Client: The target is an acyl-CoA N-acyltransferase from a flowering plant: MATSGAATGSSSPPEGEVPKIVWNERQGRFETEDKKAYLGYVLRQDGKVMDIVHTFVPSSKRGMGLASHLCVAAFNHAESHSLSVIPSCSYVSARDLRVEA

The starting binder is an antibody Fv: VH: EVQLVQSGAEVKKPGSSVKVSCKASGGIFKNYAVSWVRQAPGQGLEWMGVIQLKHGDTNYAQKFQGRVTITADESTSTAYMELSSLRSEDTAVYYCARYFRFIFHSQYWGQGTLVTVSS VL: NFMLTQPHSVSESPGKTVTISCTRSSGNIADDQLQWYQQRPGSAPTTVIYEEDKRPSGVPDRFSGSIDSSSNSASLTISGLKTEDEADYYCQSTLDGFEYMVFGGGTKLTVL

Structure prediction before any mutation:
């Protein structure tokens, strides 16, 4: 995997209960069961590219690692479906997602 | 830049219907939602309903359920709001507002359409 | 199934700071997206705050938004008031994944 300069450590938060993330294909997002936190995407290039365009975690749920869990769910889904990912969302693009060279 | 251009003002009689259009320039139509919001003279904003353009799914405020129909035509990039069984209290400026399905900072509003209901 | 309650009017002098409140009647205001809109007379509304505390491009940083979970309320704060800030302001919540929207009753801001 590539590394970014100062970014180190795990892309996953410390362990605890992993929130259940549900794929809402109709709305184009990955979301918590109550739909209050989510990661939104659009499909491009005839459905072969998942462009992650937005991540929202309401203030009542911050500090729980939900943005990271949403990101992991989206990337796992894309891998399972042979989709390329474009991390257009500032949260996703700011994480150290580079593949190690 | 995105512009939402609404149809012109209308004067209607009680019991009739009105259909207001909202044409969008630019952008990808399918990834947007269009809300309709009205404002009676001297009053606040009142949400009427929304259409999710990707699949055409609609949701309406309970107050308007049964009287409002929101539709869209992708080929012309136009959304429509039809309100039936008009009453004098339906006199208002009707706005369309478009936003990316989950990103409100790109939200754009039409110029508003005055609908006057009088006998 | 909830209401957002705002004061009918607020006023303050140029250069000062004003805070406009938005209180949710049931459920937790911090659970759903919350926006603030500005509407000048004769004009369509424009977004000044989205997702509780974010500013769209072009909105000056003297506009800020916050949530207070203990009072189940949101606040729009405008510092360094200018006469052009005189407008109506609305809070708005979006719930059920953008399927329903609720507007507050609106607040008329007067800059004296």
């Amino acid at each position: 995997m590539a590394t970014s300069g100062a970014a180190t450590g795990s892309s996953s938060p410390p362990e605890g209960e992993v929130p259940k993330i549900v794929w809402n294909e109709r709305q184009g997002r990955f979301e918590t069961e109550d739909k209050k936190a989510y990661l939104g995407y659009v499909l491009r290039q005839d459905g072969k590219v998942m462009d992650i365009v937005h991540t929202f975690v309401p203030s009542s749920k911050r500090g729980m690692g939900l943005a990271s869990h949403l990101c992991v769910a989206a990337f796992n889904h894309a891998e399972s479906h042979s989709l390329s990912v474009i991390p257009s969302c500032s949260y996703v693009s700011a994480r150290d997602l580079r593949v190690e060279a | 830049e995105v512009q939402l251009v609404q149809s012109g003002a209308e004067v209607k009689k009680p019991g009739s219907s009105v259909k207001v259009s909202c044409k969008a320039s630019g952008g990808i139509f399918k990834n947007y939602a269009v809300s309709w919001v009205r404002q009676a003279p001297g009053q606040g904003l009142e949400w009427m309903g929304v259409i999710q353009l990707k699949h055409g799914d609609t949701n309406y405020a309970q107050k308007f359920q049964g009287r409002v129909t929101i539709t869209a035509d992708e080929s012309t990039s136009t959304a429509y709001m039809e309100l039936s069984s008009l009453r004098s209290e339906d006199t208002a400026v009707y706005y369309c507002a478009r936003y990316f399905r989950f990103i409100f900072h790109s939200q754009y509003w039409g110029q508003g359409t005055l609908v006057t209901v009088s006998s | 199934n909830f209401m957002l309650t705002q004061p009918h009017s607020v006023s303050e002098s140029p250069g000062k700071t004003v805070t406009i409140s938005c209180t949710r009647s049931s459920g937790n205001i911090a659970d759903d997206q919350l926006q603030w809109y500005q509407q000048r007379p004769g004009s369509a509304p424009t977004t000044v705050i989205y997702e509780e505390d974010k500013r769209p491009s072009g909105v000056p940083d003297r506009f800020s938004g916050s949530i207070d979970s203990s009072s189940n309320s949101a606040s729009l704060t405008i510092s360094g008031l200018k006469t052009e800030d005189e407008a109506d302001y609305y809070c708005q919540s979006t719930l059920d994944g953008f399927e329903y929207m609720v507007f507050g009753g609106g607040t008329k801001l007067t800059v004296l």

Where do they meet?

Consultant: Nothing here is measured; structures and binding effects alike are predictions. Numbering runs sequentially along each chain. The heavy-chain CDR-H3 loop lies on target strands bearing Y38, V42, V53 and H54, while CDR-H2 meets target R26. Light-chain loops reach target K36, Y38, H54, F56 and the stretch from S59 to R62.

Client: Which direction does affinity move with light-chain A30→L and Q33→I?

Consultant: Sharply downward, by prediction. In CDR-L1, A30 hydrogen-bonds through its backbone to target S60, while Q33 hydrogen-bonds to target Y38 and rests against F56. Isoleucine cannot supply that side-chain bond, but the variant has no reliable modelled placement, so the cause is uncertain.

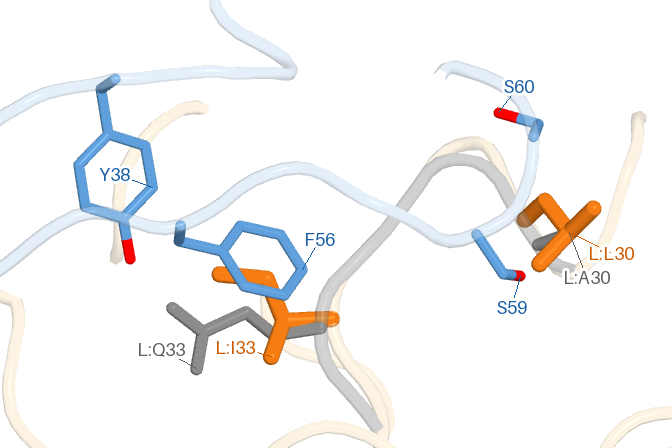
Light-chain A30→L and Q33→I overlaid on the earlier pose near target Y38, F56 and S60, with old side chains gray, new ones orange and target residues blue. Throughout, dashed lines are the polar contacts of just the one model drawn; the text goes by what most predictions agree on, which may be fewer bonds.

Client: Would heavy-chain H55→Y with light-chain E52→D hurt how the binder sticks?

Consultant: No, it should help, actually, and this becomes the running best. Heavy-chain Y55 still lies against target R26 but loses histidine's bond to its backbone. The shorter light-chain D52 only grazes target S59, giving up hydrogen bonds there and a salt bridge to R62. These losses don't explain the gain.

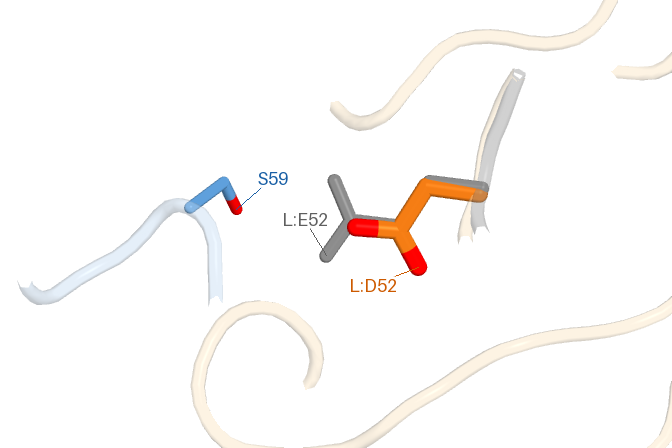
Light-chain E52→D beside target S59, with the old binder overlaid on the new pose.

Client: Would heavy-chain Y32→F and Y55→F with light-chain E51→T bind any differently from the running best?

Consultant: Yes, far more weakly, as modelled, with no dependable pose. Heavy-chain Y32 has no steady contact, and Y55 leans on target R26. Light-chain E51 hydrogen-bonds to target H54 and contacts F56; threonine may be too short for that.

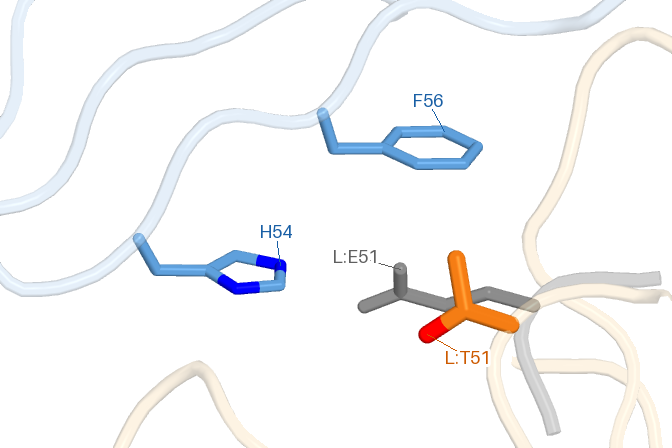
Light-chain E51→T near target H54 and F56.

Client: Which way does affinity go with heavy-chain F100→W and S106→I plus light-chain E51→Y?

Consultant: Steeply downward, the prediction says. Heavy-chain F100 contacts target V42, while S106 has no regular partner. Light-chain E51, the partner of target H54, is again replaced. The larger rings might crowd the site, but no trustworthy placement emerges to check.

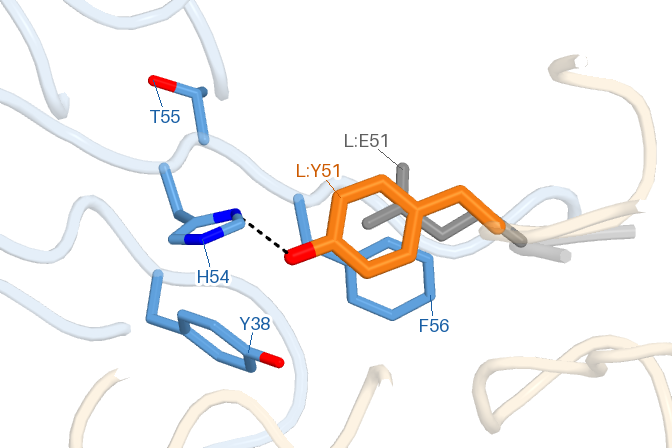
Light-chain E51→Y near target Y38, H54 and F56.

Client: Would heavy-chain Y32→R, Y55→F and F100→M hurt binding?

Consultant: Yes, they're predicted to hurt. R32 gains a salt bridge to target E100, F55 stays against target R26, and M100 only brushes target V42, V53 and D96. A new charge pair evidently doesn't guarantee improvement, though no single swap can be blamed.

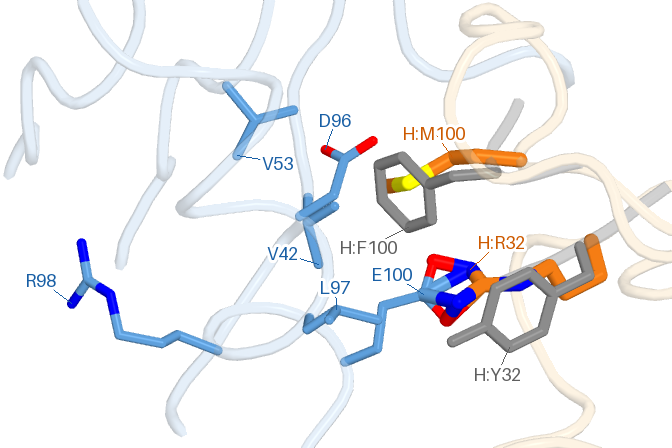
Heavy-chain F100→M and Y32→R near target V42, V53, D96 and E100.

Client: Would heavy-chain F102→P and H105→Q with light-chain D52→E change binding?

Consultant: Yes, it should weaken. Heavy-chain P102 keeps target G40 and V53 but loses H54, and position 105 stays uninvolved. Light-chain E52 regains target S59 and R62, yet heavy-chain R101 and light-chain A30 lose bonds to the target backbone at Y41 and S59, respectively. Proline, lacking both an aromatic ring and a backbone NH, may reshape CDR-H3.

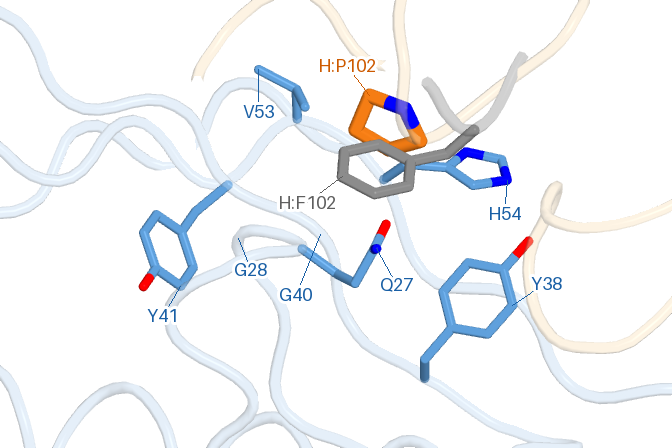
Heavy-chain F102→P near target G40, V53 and H54.

Client: Which direction does affinity move with heavy-chain F100→E?

Consultant: Nowhere; it's predicted to stay about level, so the running best stands. Glutamate gives up the ring's contact with target V42 and finds no steady replacement, suggesting that contact contributes little.

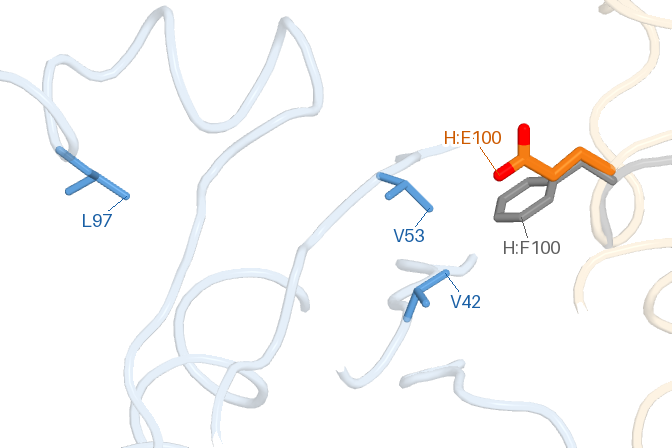
Heavy-chain F100→E near target V42, V53 and L97.

Client: Would heavy-chain S106→V hurt how it sticks?

Consultant: No, likely no real effect in the model, and serine stays. Neither side chain steadily touches the target from this CDR-H3 position. Heavy-chain R101 loses its bond to the target Y41 backbone, so that bond seems dispensable.

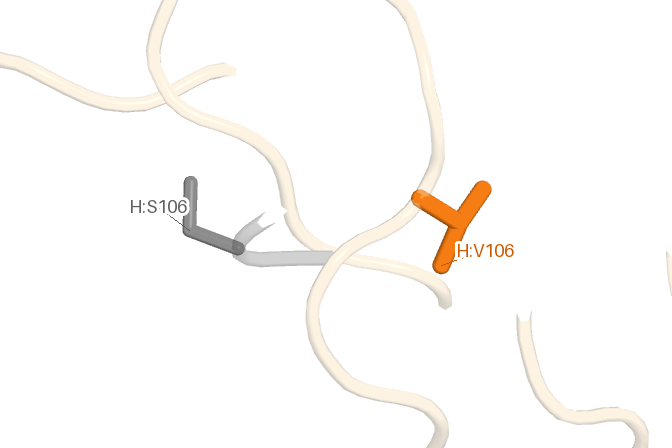
Heavy-chain S106→V, with the old binder overlaid on the new pose and no target residue close enough to draw.

Client: Would light-chain Q33→L and E51→L leave it binding any differently?

Consultant: Yes, much more weakly, by prediction, and without a credible pose. The original residues hydrogen-bond to target Y38 and H54, respectively, and both touch F56. Leucine offers only nonpolar contact, so this aromatic patch may need polar partners too.

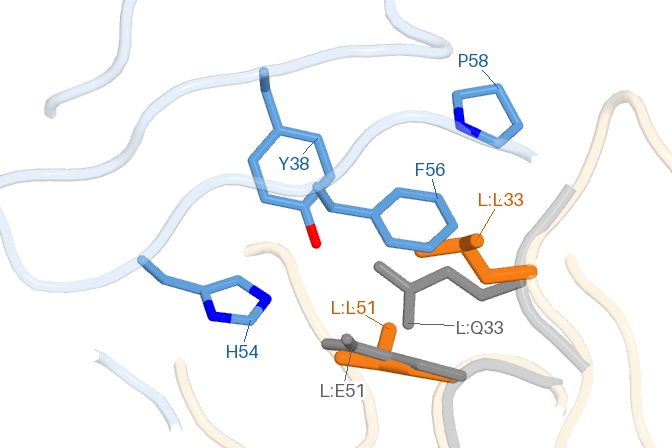
Light-chain Q33→L and E51→L overlaid on the earlier pose near target Y38, H54 and F56.

Client: Where does affinity go with heavy-chain I103→V and S106→D?

Consultant: It's expected to stay put, and neither swap is kept. The smaller V103 preserves isoleucine's contact with target H54, while D106 merely skims target S93 and A94.

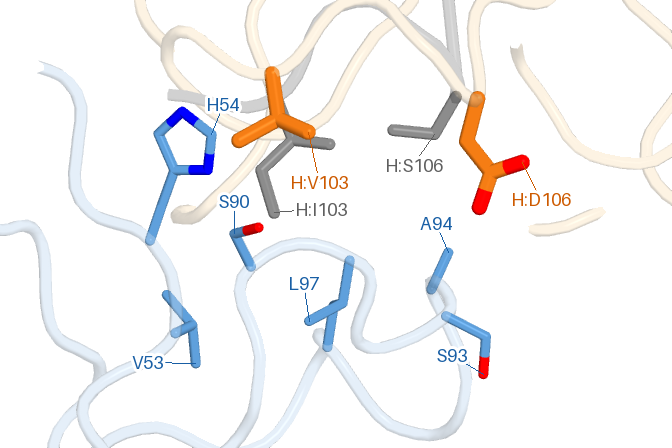
Heavy-chain I103→V and S106→D near target H54, S93 and A94.

Client: Would heavy-chain Q52→T with light-chain Q33→W hurt?

Consultant: Yes, it's predicted to hurt badly, leaving the placement unresolved. Heavy-chain Q52 only grazes target Q27, so suspicion falls on light-chain Q33: tryptophan may be too bulky for its place beside target Y38 and F56.

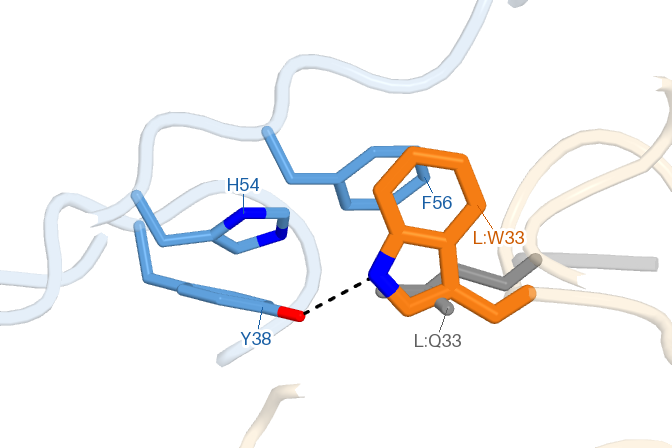
Light-chain Q33→W near target Y38, H54 and F56.

Client: Would heavy-chain N31→E bind differently from the running best?

Consultant: Yes, more strongly, as computed, and it carries forward. In CDR-H1, N31 by now has no steady contact, and E31 just brushes target V42. Attraction to nearby target R44 is plausible, but no salt bridge appears in this variant.

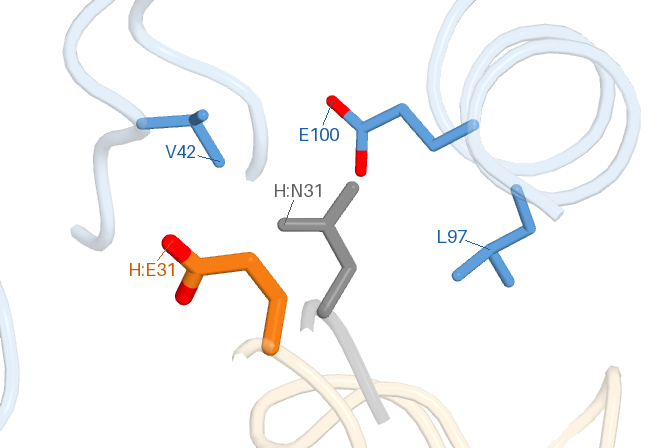
Heavy-chain N31→E near target V42, L97 and E100.

Client: Which direction does affinity move with heavy-chain K54→I and I103→S?

Consultant: Upward, in the prediction, giving a new running best. Heavy-chain I54 lightly touches target Q27, where lysine had no steady contact, and S103 still meets target H54. The pose shifts: heavy-chain E31 gains a salt bridge to target R44, while heavy-chain F100 and F102 lose packing against target V42 and Y38, respectively. The benefit may come from that repositioning.

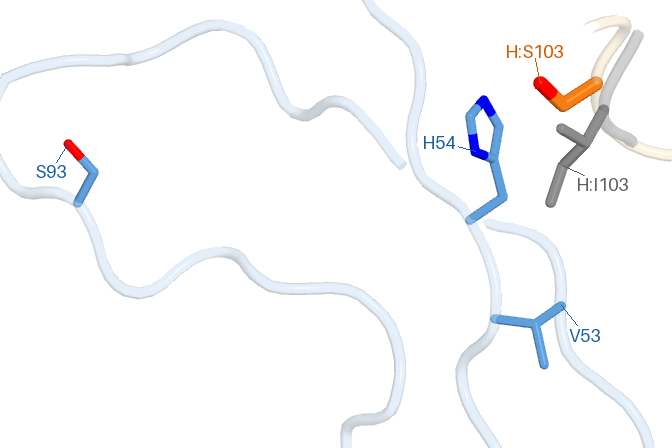
Heavy-chain I103→S near target V53, H54 and S93.

Client: Would light-chain L34→V, D96→V and F98→L hurt binding?

Consultant: No, they're predicted to help, and all are kept. In CDR-L3, V96 takes over contact with target Y38 from position 98; valine plausibly suits that ring better than aspartate. Light-chain position 34 remains out of contact.

Elsewhere, heavy-chain F104 also meets target Y38, heavy-chain Y55 bonds to the target R26 backbone, and light-chain E99 pairs with target R29. Heavy-chain S103 and light-chain D31 loosen from target H54 and K36, respectively. The credit belongs to the set.

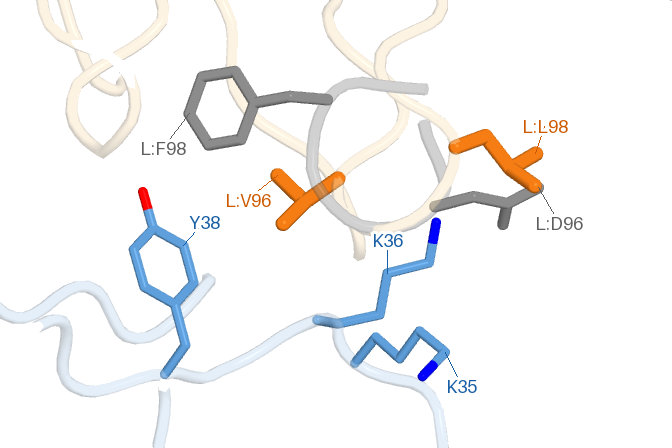
Light-chain D96→V and F98→L near target K35, K36 and Y38.

Client: Would heavy-chain E31→W with light-chain Q33→E bind any differently?

Consultant: Yes, far more weakly, as modelled. Heavy-chain W31 trades the target R44 salt bridge for contact with V42. Light-chain E33 keeps target F56 but loses the Y38 bond, perhaps because glutamate lacks glutamine's donor group. The pose shifts, costing heavy-chain Y55 and F104 their recent gains, although heavy-chain R101 and S103 settle against target Q27 and H54.

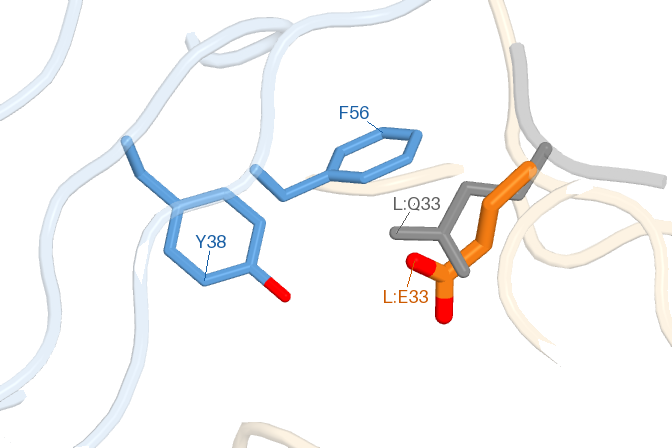
Light-chain Q33→E near target Y38 and F56.

Client: Which way does affinity move with heavy-chain S103→I?

Consultant: Essentially nowhere, by prediction, so serine remains. Isoleucine rests against target H54 and D96, whereas serine only skims target Y38 and H54. Closer contact here brings no apparent benefit.

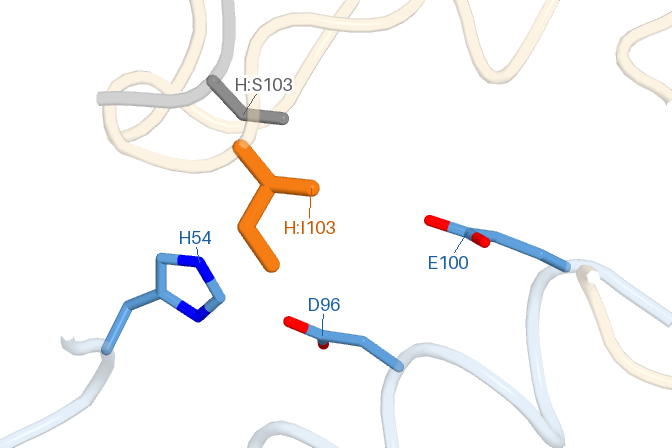
Heavy-chain S103→I near target H54, D96 and E100.

Client: Which design comes out best overall?

Consultant: The one carrying heavy-chain N31→E, K54→I, H55→Y and I103→S, with light-chain L34→V, E52→D, D96→V and F98→L. It has a confidently modelled interface and is predicted to bind far better than the start: VH: EVQLVQSGAEVKKPGSSVKVSCKASGGIFKEYAVSWVRQAPGQGLEWMGVIQLIYGDTNYAQKFQGRVTITADESTSTAYMELSSLRSEDTAVYYCARYFRFSFHSQYWGQGTLVTVSS VL: NFMLTQPHSVSESPGKTVTISCTRSSGNIADDQVQWYQQRPGSAPTTVIYEDDKRPSGVPDRFSGSIDSSSNSASLTISGLKTEDEADYYCQSTLVGLEYMVFGGGTKLTVL

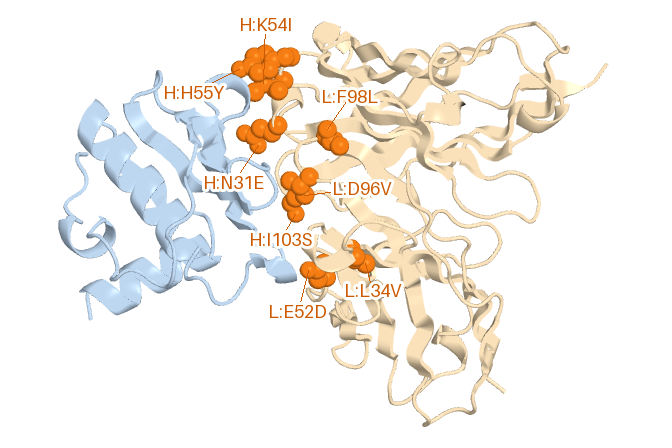
The whole final complex, with the target pale blue, the binder pale orange and side chains that differ from the start as orange spheres.

Client: What does this target want from a binder?

Consultant: The predictions favor polar partners at its aromatic patch: light-chain Q33 bonding to target Y38 and light-chain E51 to target H54, both against F56. They also favor nonpolar cover nearby, with heavy-chain F102 over target G40, V53 and H54, and heavy-chain F104 and light-chain V96 on target Y38.

Around that center, acidic side chains meet the target's positive ones. Heavy-chain E31 and D57 pair with target R44 and R26, and light-chain D32, D52 and E99 with target K36, R62 and R29. Only E31 has support from a lone swap. Heavy-chain Y55 and the backbone of light-chain A30 add hydrogen bonds, while heavy-chain positions 100, 103 and 106 tolerate some variation.

The predictions argue against proline at heavy-chain 102 and, above all, against replacing light-chain Q33 or E51. Every variant altering either of those two fares far worse, though always with another swap alongside.